The starting design is a 116-residue nanobody that sits against a GIY-YIG nuclease family protein from Gammaproteobacteria, using all three CDRs and part of its framework.

Target sequence: MKPKKEPMPGFIYIFRNFLNNNLIKVGLSKDPIARKKQLHTTGTELPMTIYHVWHVNNMRLAEQAAHDILRGHRVNNRREFFEIAPLPHFNEFERTNYDVTSEFLYTLTGLIEDGWDYLEIQYREASPKELHDIHYQAK

Starting nanobody: QLQLVESGGGLVQAGGSMRLSCAASGSISDYPMGWHRQAPGKQRELVAAIGGDGTSYDDSVKGRFTISRDNTKNTVYLQMNSLKVEDTAVYYCARETGYGRSRLYWGQGTQVTVSS

In silico complex, binder last:
């Protein structure tokens, strides 16, 4: 069931930092591939890789809900970067180990989806083909 | 299952060079690849990565290590120059599973030992 508010379809992405196992960026975009390339070009948080992308029927509401769930994980309140395993709840091993942080990240994605289910936000996994088509079709 | 097999490790004197190879049992052309290392008593850390967006390196190896790949051979390389004792570690090759809660496929690792 879709929200009563006007739909705002788009994508919610999680980008994972390639040099810091514990760092993700969570945001919205109509073109996640372009967004990833923009971040790489500016050199501020390099490198990033696509961890997961959802298509959602209301990307502003979906992003707000995801950020609310991740509020205790936020690194910088002016940026949309989050720690998978934030202090003080996690030791250095848990915060730097790739496999451990990946298991926590998987759990976080489930919590985000639970929040979207509760808010009746429609979502699905975005396919690599549809992301590719959107990006290269627009160019 | 995709298999990754590292080779080329061994003993080398400080200041020396070594080239690691990672052969994949399947295609690597559309996937980010990386080299990670784990020193004794330390966590496994990313050393170098290569993808469609270019290459990236940990600060400790910039200018000394070069990642490259040959998609026709499904092989990723790590050229290591000016080796230091601190580079001693087990080196692991990794490939992303792709979109959809991406994870890493890992190789079994190859030991690099740098003696002074």
């Amino acid at each position: 069931m879709k929200p009563k508010k006007e739909p705002m379809p788009g994508f919610i992405y999680i980008f994972r930092n390639f040099l810091n196992n514990n760092l993700i960026k969570v945001g919205l975009s109509k073109d996640p591939i372009a967004r990833k390339k923009q971040l790489h070009t500016t050199g501020t948080e390099l490198p990033m890789t696509i961890y997961h992308v959802w298509h959602v029927n209301n990307m502003r509401l979906a992003e707000q809900a995801a950020h609310d769930i991740l509020r205790g994980h936020r690194v910088n309140n002016r940026r949309e970067f989050f720690e998978i395993a934030p202090l003080p709840h996690f030791n250095e091993f848990e915060r730097t180990n790739y496999d451990v942080t990946s298991e926590f990240l998987y759990t976080l994605t489930g919590l985000i989806e639970d929040g979207w289910d509760y808010l009746e936000i429609q979502y699905r996994e975005a396919s690599p083909k549809e992301l590719h088509d959107i990006h290269y079709q627009a160019k | 299952q995709l298999q990754l097999v590292e080779s080329g490790g061994g003993l080398v004197q400080a200041g020396g060079s070594m080239r690691l190879s990672c052969a994949a049992s399947g295609s690597i052309s559309d996937y980010p690849m990386g080299w990670h290392r784990q020193a004794p008593g330390k966590q496994r850390e990313l050393v170098a990565a290569i993808g469609g967006d270019g290459t990236s390196y940990d600060d400790s190896v910039k200018g000394r290590f070069t990642i490259s790949r040959d998609n026709t051979k499904n092989t990723v390389y790590l050229q290591m120059n000016s080796l230091k004792v601190e580079d001693t570690a087990v080196y692991y090759c990794a490939r992303e599973t792709g979109y959809g809660r991406s994870r890493l496929y890992w190789g079994q690792g190859t030991q690099v030992t740098v003696s002074s």

CDR3 runs along the target strand that carries T49 to H52, while CDR1 and CDR2 meet the target's loop residue F18. CDR2 also reaches H40 on a target helix. All structures and binding effects here are computed rather than measured, and may be mistaken.

## Candidate 1: S102R

S102 in CDR3 shares a main-chain hydrogen bond with target Y51. Replacing it with arginine brings a large predicted loss, and the starting design remains the incumbent. The variant cannot be placed reliably, perhaps because so long a side chain does not fit where the backbones meet.

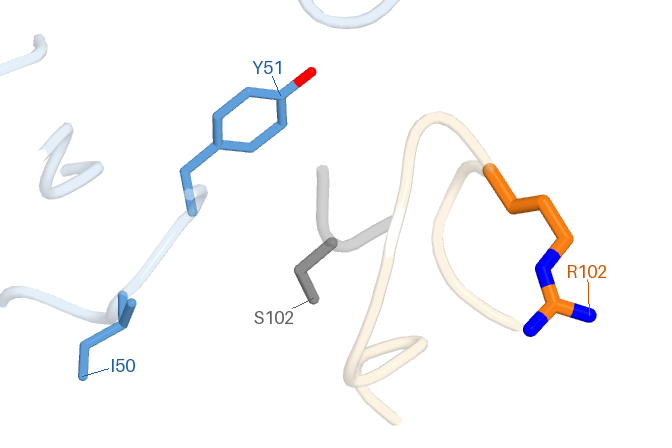
S102R overlaid on the earlier pose near target I50 and Y51, with the old side chain gray, the new one orange and target residues blue. Throughout, dashed lines are the polar contacts of just the one model drawn; the text follows the consensus of the predictions, so the two can differ.

## Candidate 2: D53N

In CDR2, D53 rests against target H40 and makes a backbone hydrogen bond with it. Asparagine is computed to be strongly unfavorable. No dependable pose emerges, but since the two side chains are similar in shape, the negative charge probably matters.

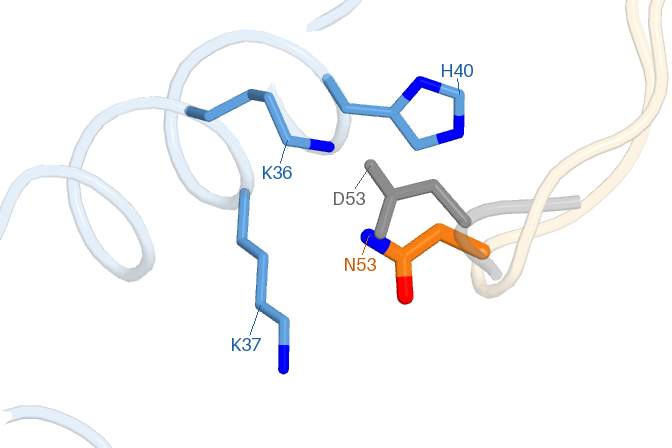
D53N overlaid on the earlier pose, with target K36, K37 and H40.

## Candidate 3: Y99I

Isoleucine replaces CDR3's Y99, which lies against target I50 and P128. The predicted loss is large, and the binding mode becomes uncertain. A short, branched side chain may be unable to span these residues as the ring does.

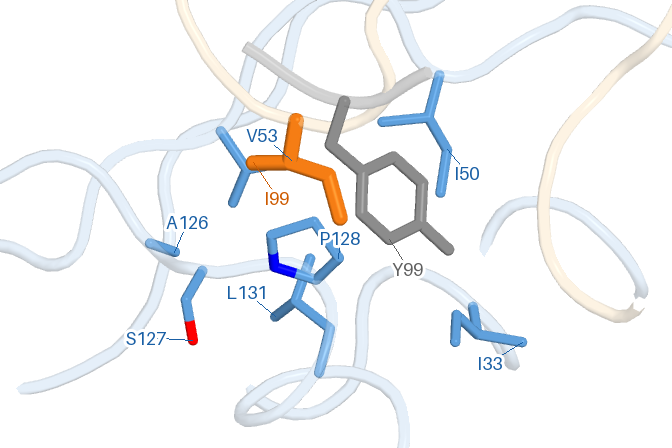
Y99I among target I33, I50, P128 and L131.

## Candidate 4: R101N

R101 in CDR3 makes backbone hydrogen bonds with target Y51 and H52, touches Y106, hydrogen-bonds to T109 and forms a salt bridge with E113. Asparagine here gives a predicted loss. Its placement is unresolved, though it presumably lacks the reach and charge to engage that target helix.

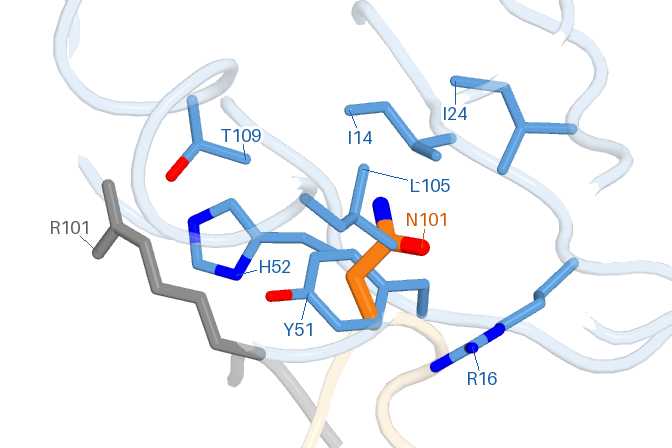
R101N overlaid on the earlier pose, near target Y51, H52 and T109.

## Candidate 5: G100T

G100 in CDR3 only grazes target Y51, H52 and E125. Threonine is computed to be favorable, and this candidate becomes the incumbent. The new side chain settles against target E125, and its branching may also steady the extended backbone.

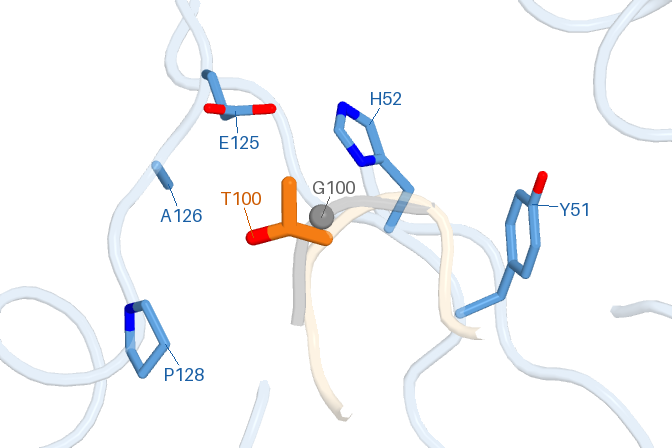
G100T beside target Y51, H52 and E125.

## Candidate 6: G34F

This mutation puts phenylalanine at CDR1's G34, which has no lasting contact with the target. The result is a predicted gain, and it is carried forward. F34 meets target F18, probably burying nonpolar surface that glycine leaves uncovered.

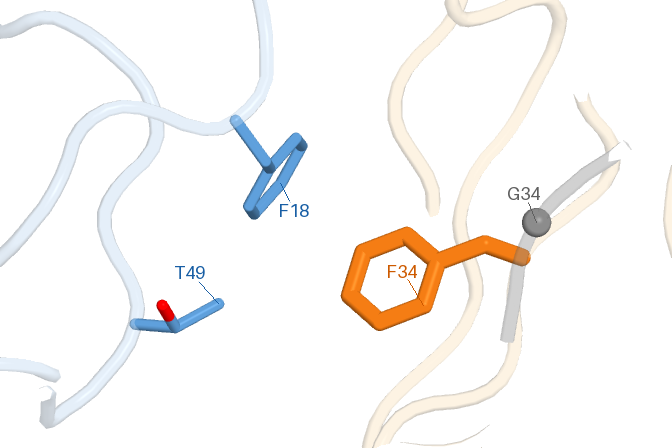
G34F with target F18 and T49.

## Candidate 7: P32F and G51E

In the incumbent, neither P32 in CDR1 nor G51 in CDR2 touches the target consistently. Phenylalanine and glutamate together yield a predicted gain, and both are kept.

F32 lies against target F18 and T49, E51 forms a salt bridge with target K36, and binder Y99 now reaches target I33. In exchange, binder D53 gives up its own bridge to K36 and its packing against H40, and binder E96 loses a hydrogen bond to T49. E51 seems to take over the pairing with lysine, but the credit cannot be divided between the mutations.

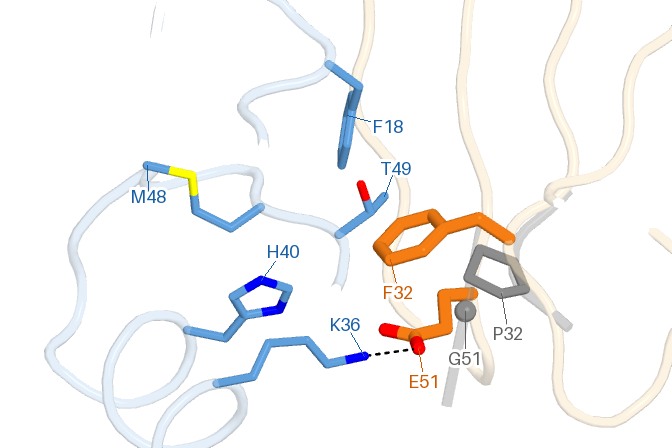
P32F and G51E with target F18, K36, H40 and T49.

## Candidate 8: F32L and S102M

Leucine replaces F32, which contacts target F18 and T49, while methionine replaces S102, which is paired with target Y51. The combination is computed to be very unfavorable and has no trustworthy pose. The missing ring, the added bulk beside the strand, or both could be responsible.

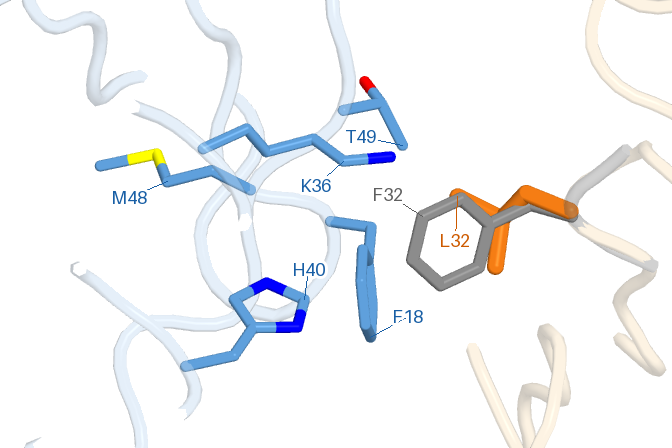
F32L overlaid on the earlier pose, near target F18, K36, H40 and T49.

## Candidate 9: Y99N and T100S

Binder Y99 now touches target I33, I50, P128, L131 and H132, hydrogen-bonding to the last, whereas T100 only brushes the target around E125. Changing them to asparagine and serine produces a large predicted loss. The pose is uncertain; I suspect the tyrosine matters more, although this pair cannot show that.

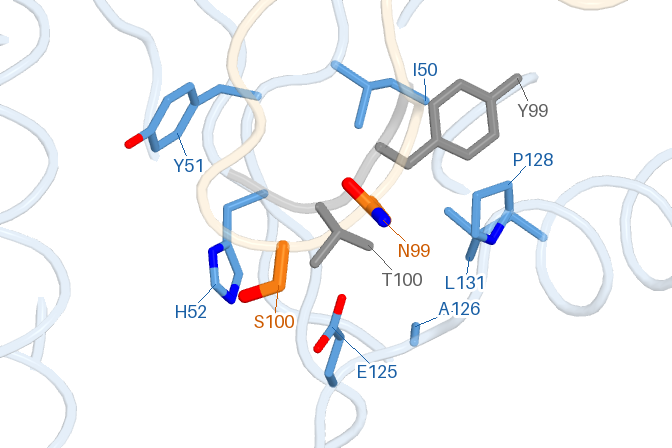
Y99N and T100S near target I50, E125, P128 and L131.

## Candidate 10: Y99G

Here Y99 alone becomes glycine, taking the ring out of that same mostly nonpolar target patch. A large predicted loss follows, with no well-defined complex. Together with the isoleucine result, this suggests that the patch needs a broad side chain.

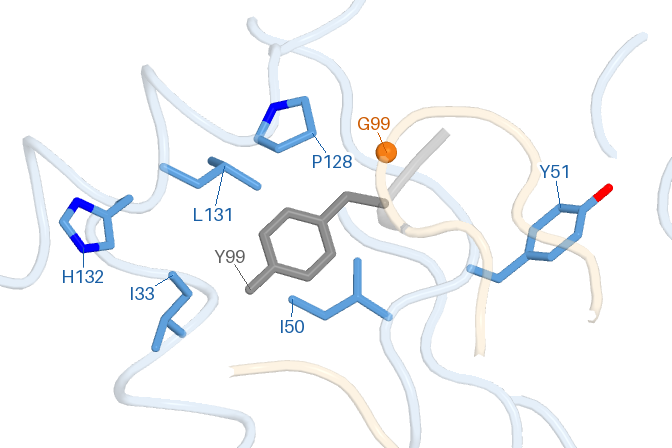
Y99G with target I33, I50, P128, L131 and H132.

## Candidate 11: F34M

The binder's F34, which leans on target F18, becomes methionine. This is computed to be unfavorable, so phenylalanine stays. M34 still reaches F18, but binder A49 and S56 lose touch with it, and other contacts shift in both directions. A rigid ring may organize this cluster better than a flexible chain.

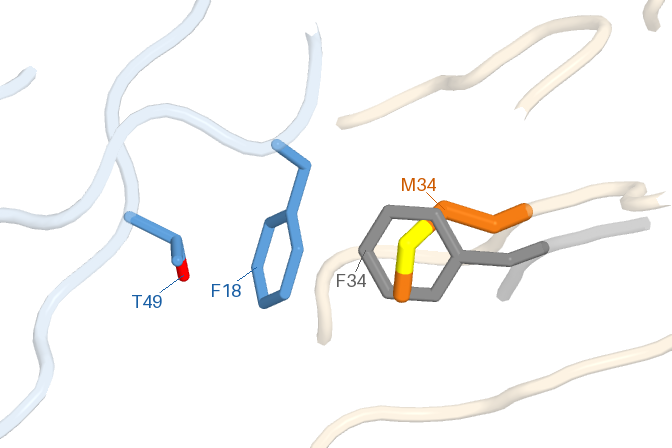
F34M beside target F18 and T49.

## Candidate 12: G54Y

G54 in CDR2 makes no persistent target contact. With tyrosine there is a predicted gain, giving a new incumbent. Y54 fits against target F18, H40 and E45 and hydrogen-bonds to E45, so a ring with a polar tip seems to suit this mixed surface. Binder F32 also picks up target K36, and binder Y99 adds a main-chain hydrogen bond with target V53.

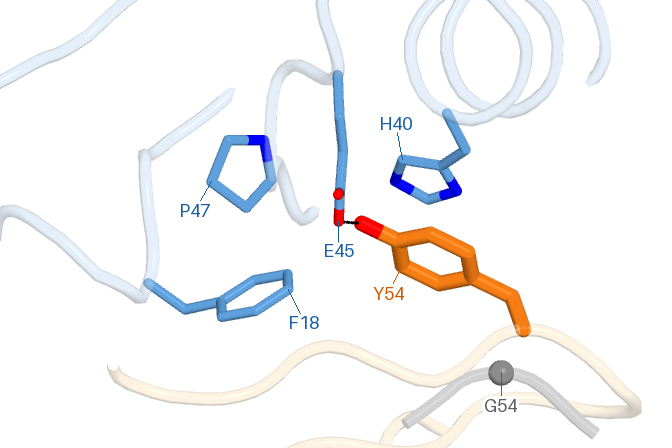
G54Y among target F18, H40, E45 and P47.

## Candidate 13: Y54R

Arginine takes the place of Y54, the partner of target F18, H40 and E45. The swap registers as a predicted loss. R54 contacts target K37 instead, and binder R101 no longer rests against target T109. Losing the ring's contacts is the likely cost, and a positive charge beside lysine may add to it.

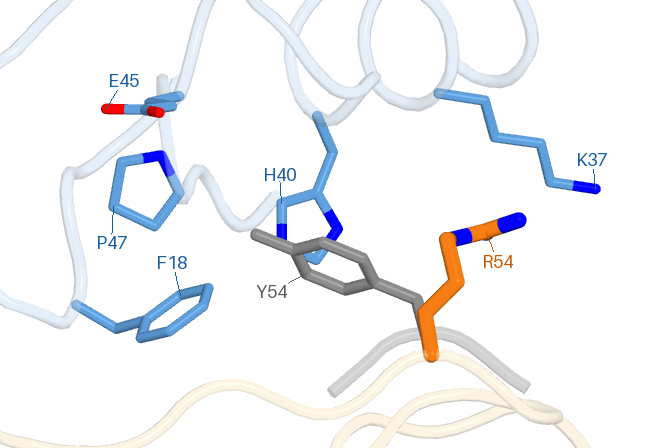
Y54R with target F18, K37, H40 and E45.

## Candidate 14: F32L

F32, now touching target F18, K36, H40 and T49, becomes leucine with no accompanying mutation. The predicted loss is large. L32 keeps F18 and T49 but misses the helical K36 and H40. Binder Y54 also lets go of target E45, and framework Q43 loses a hydrogen bond to the backbone of target N97. Bridging the target's loop, strand and helix apparently takes the larger ring.

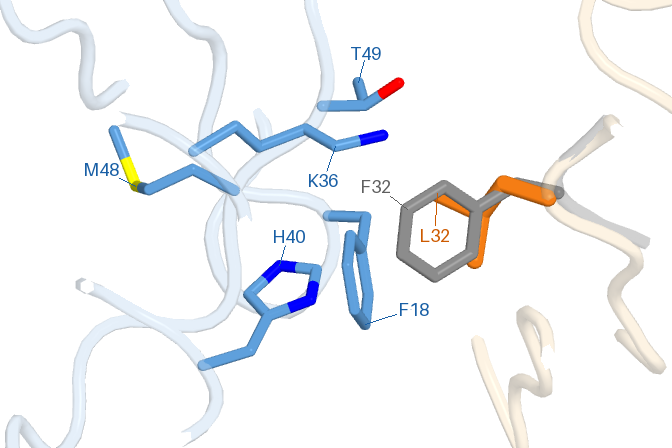
F32L among target F18, K36, H40 and T49.

## Candidate 15: R101G

Binder R101 stretches from target Y51 and H52 to Y106, T109 and E113. Cutting it back to glycine is computed to be highly unfavorable, and leaves no reliable placement. Glycine could in principle keep the backbone bonds, so the side chain's packing and salt bridge probably matter.

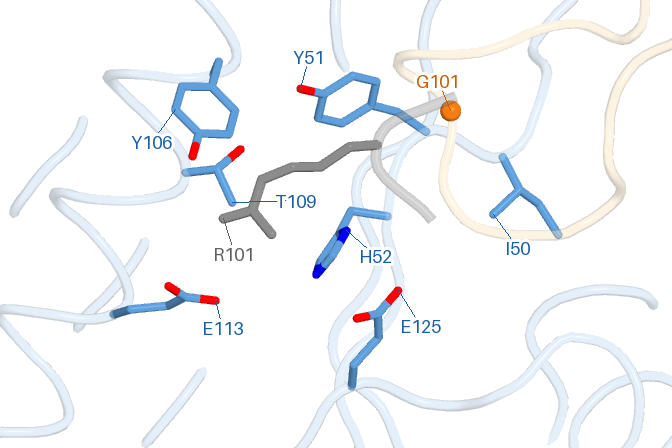
R101G with target Y51, H52, Y106, T109 and E113.

## Candidate 16: S102G

Glycine replaces S102, which both touches target Y51 and bonds to its backbone. This gives a large predicted loss, and the incumbent stands. The main-chain bond survives, while distant contacts rearrange: binder Q43 leaves target F93 and T96, for instance, and binder E51 gains a hydrogen bond to target H40. These shifts do not readily explain so large an effect; added loop flexibility might.

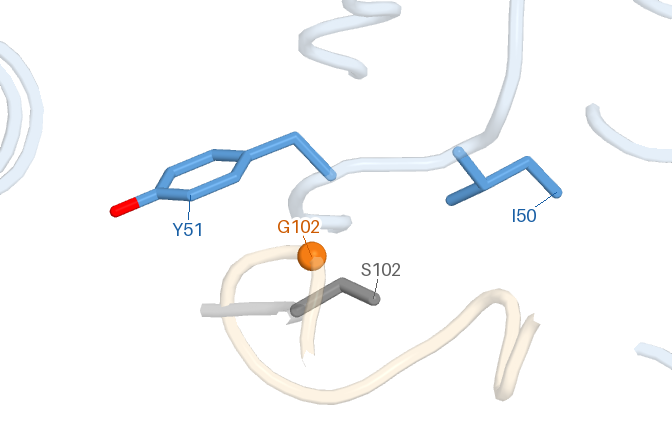
S102G beside target I50 and Y51.

## The best design

Candidate 12 ranks highest. It carries P32F, G34F, G51E, G54Y and G100T, and shows a large predicted gain over the start.

Final nanobody: QLQLVESGGGLVQAGGSMRLSCAASGSISDYFMFWHRQAPGKQRELVAAIEGDYTSYDDSVKGRFTISRDNTKNTVYLQMNSLKVEDTAVYYCARETGYTRSRLYWGQGTQVTVSS

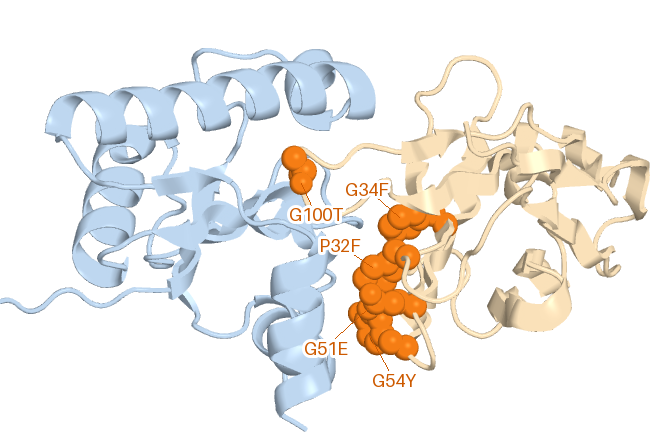
The whole final complex, with the target pale blue, the binder pale orange and side chains that differ from the start as orange spheres.

## What this target wants

The predictions favor a CDR3 that pairs its backbone with target Y51 and V53. Along that binder stretch they prefer tyrosine at 99 for the nonpolar patch, threonine over glycine at 100, arginine at 101 to reach target E113, and serine at 102.

Around target F18 they favor aromatic binder residues: phenylalanine at 32 and 34, and tyrosine at 54, which also bonds to target E45. An acidic group near target K36 appears useful, although G51E is never tested alone. The framework completes the modelled interface, with Q43 against target F93 and N97, L46 against target F18 and L19, and W106 against target Y98; none of these binder positions is varied.

The predictions argue against replacing the rings at binder positions 32, 34, 54 and 99 with nonaromatic side chains, shortening R101, or putting arginine or glycine at 102. At least in the starting design, they also disfavor neutralizing D53.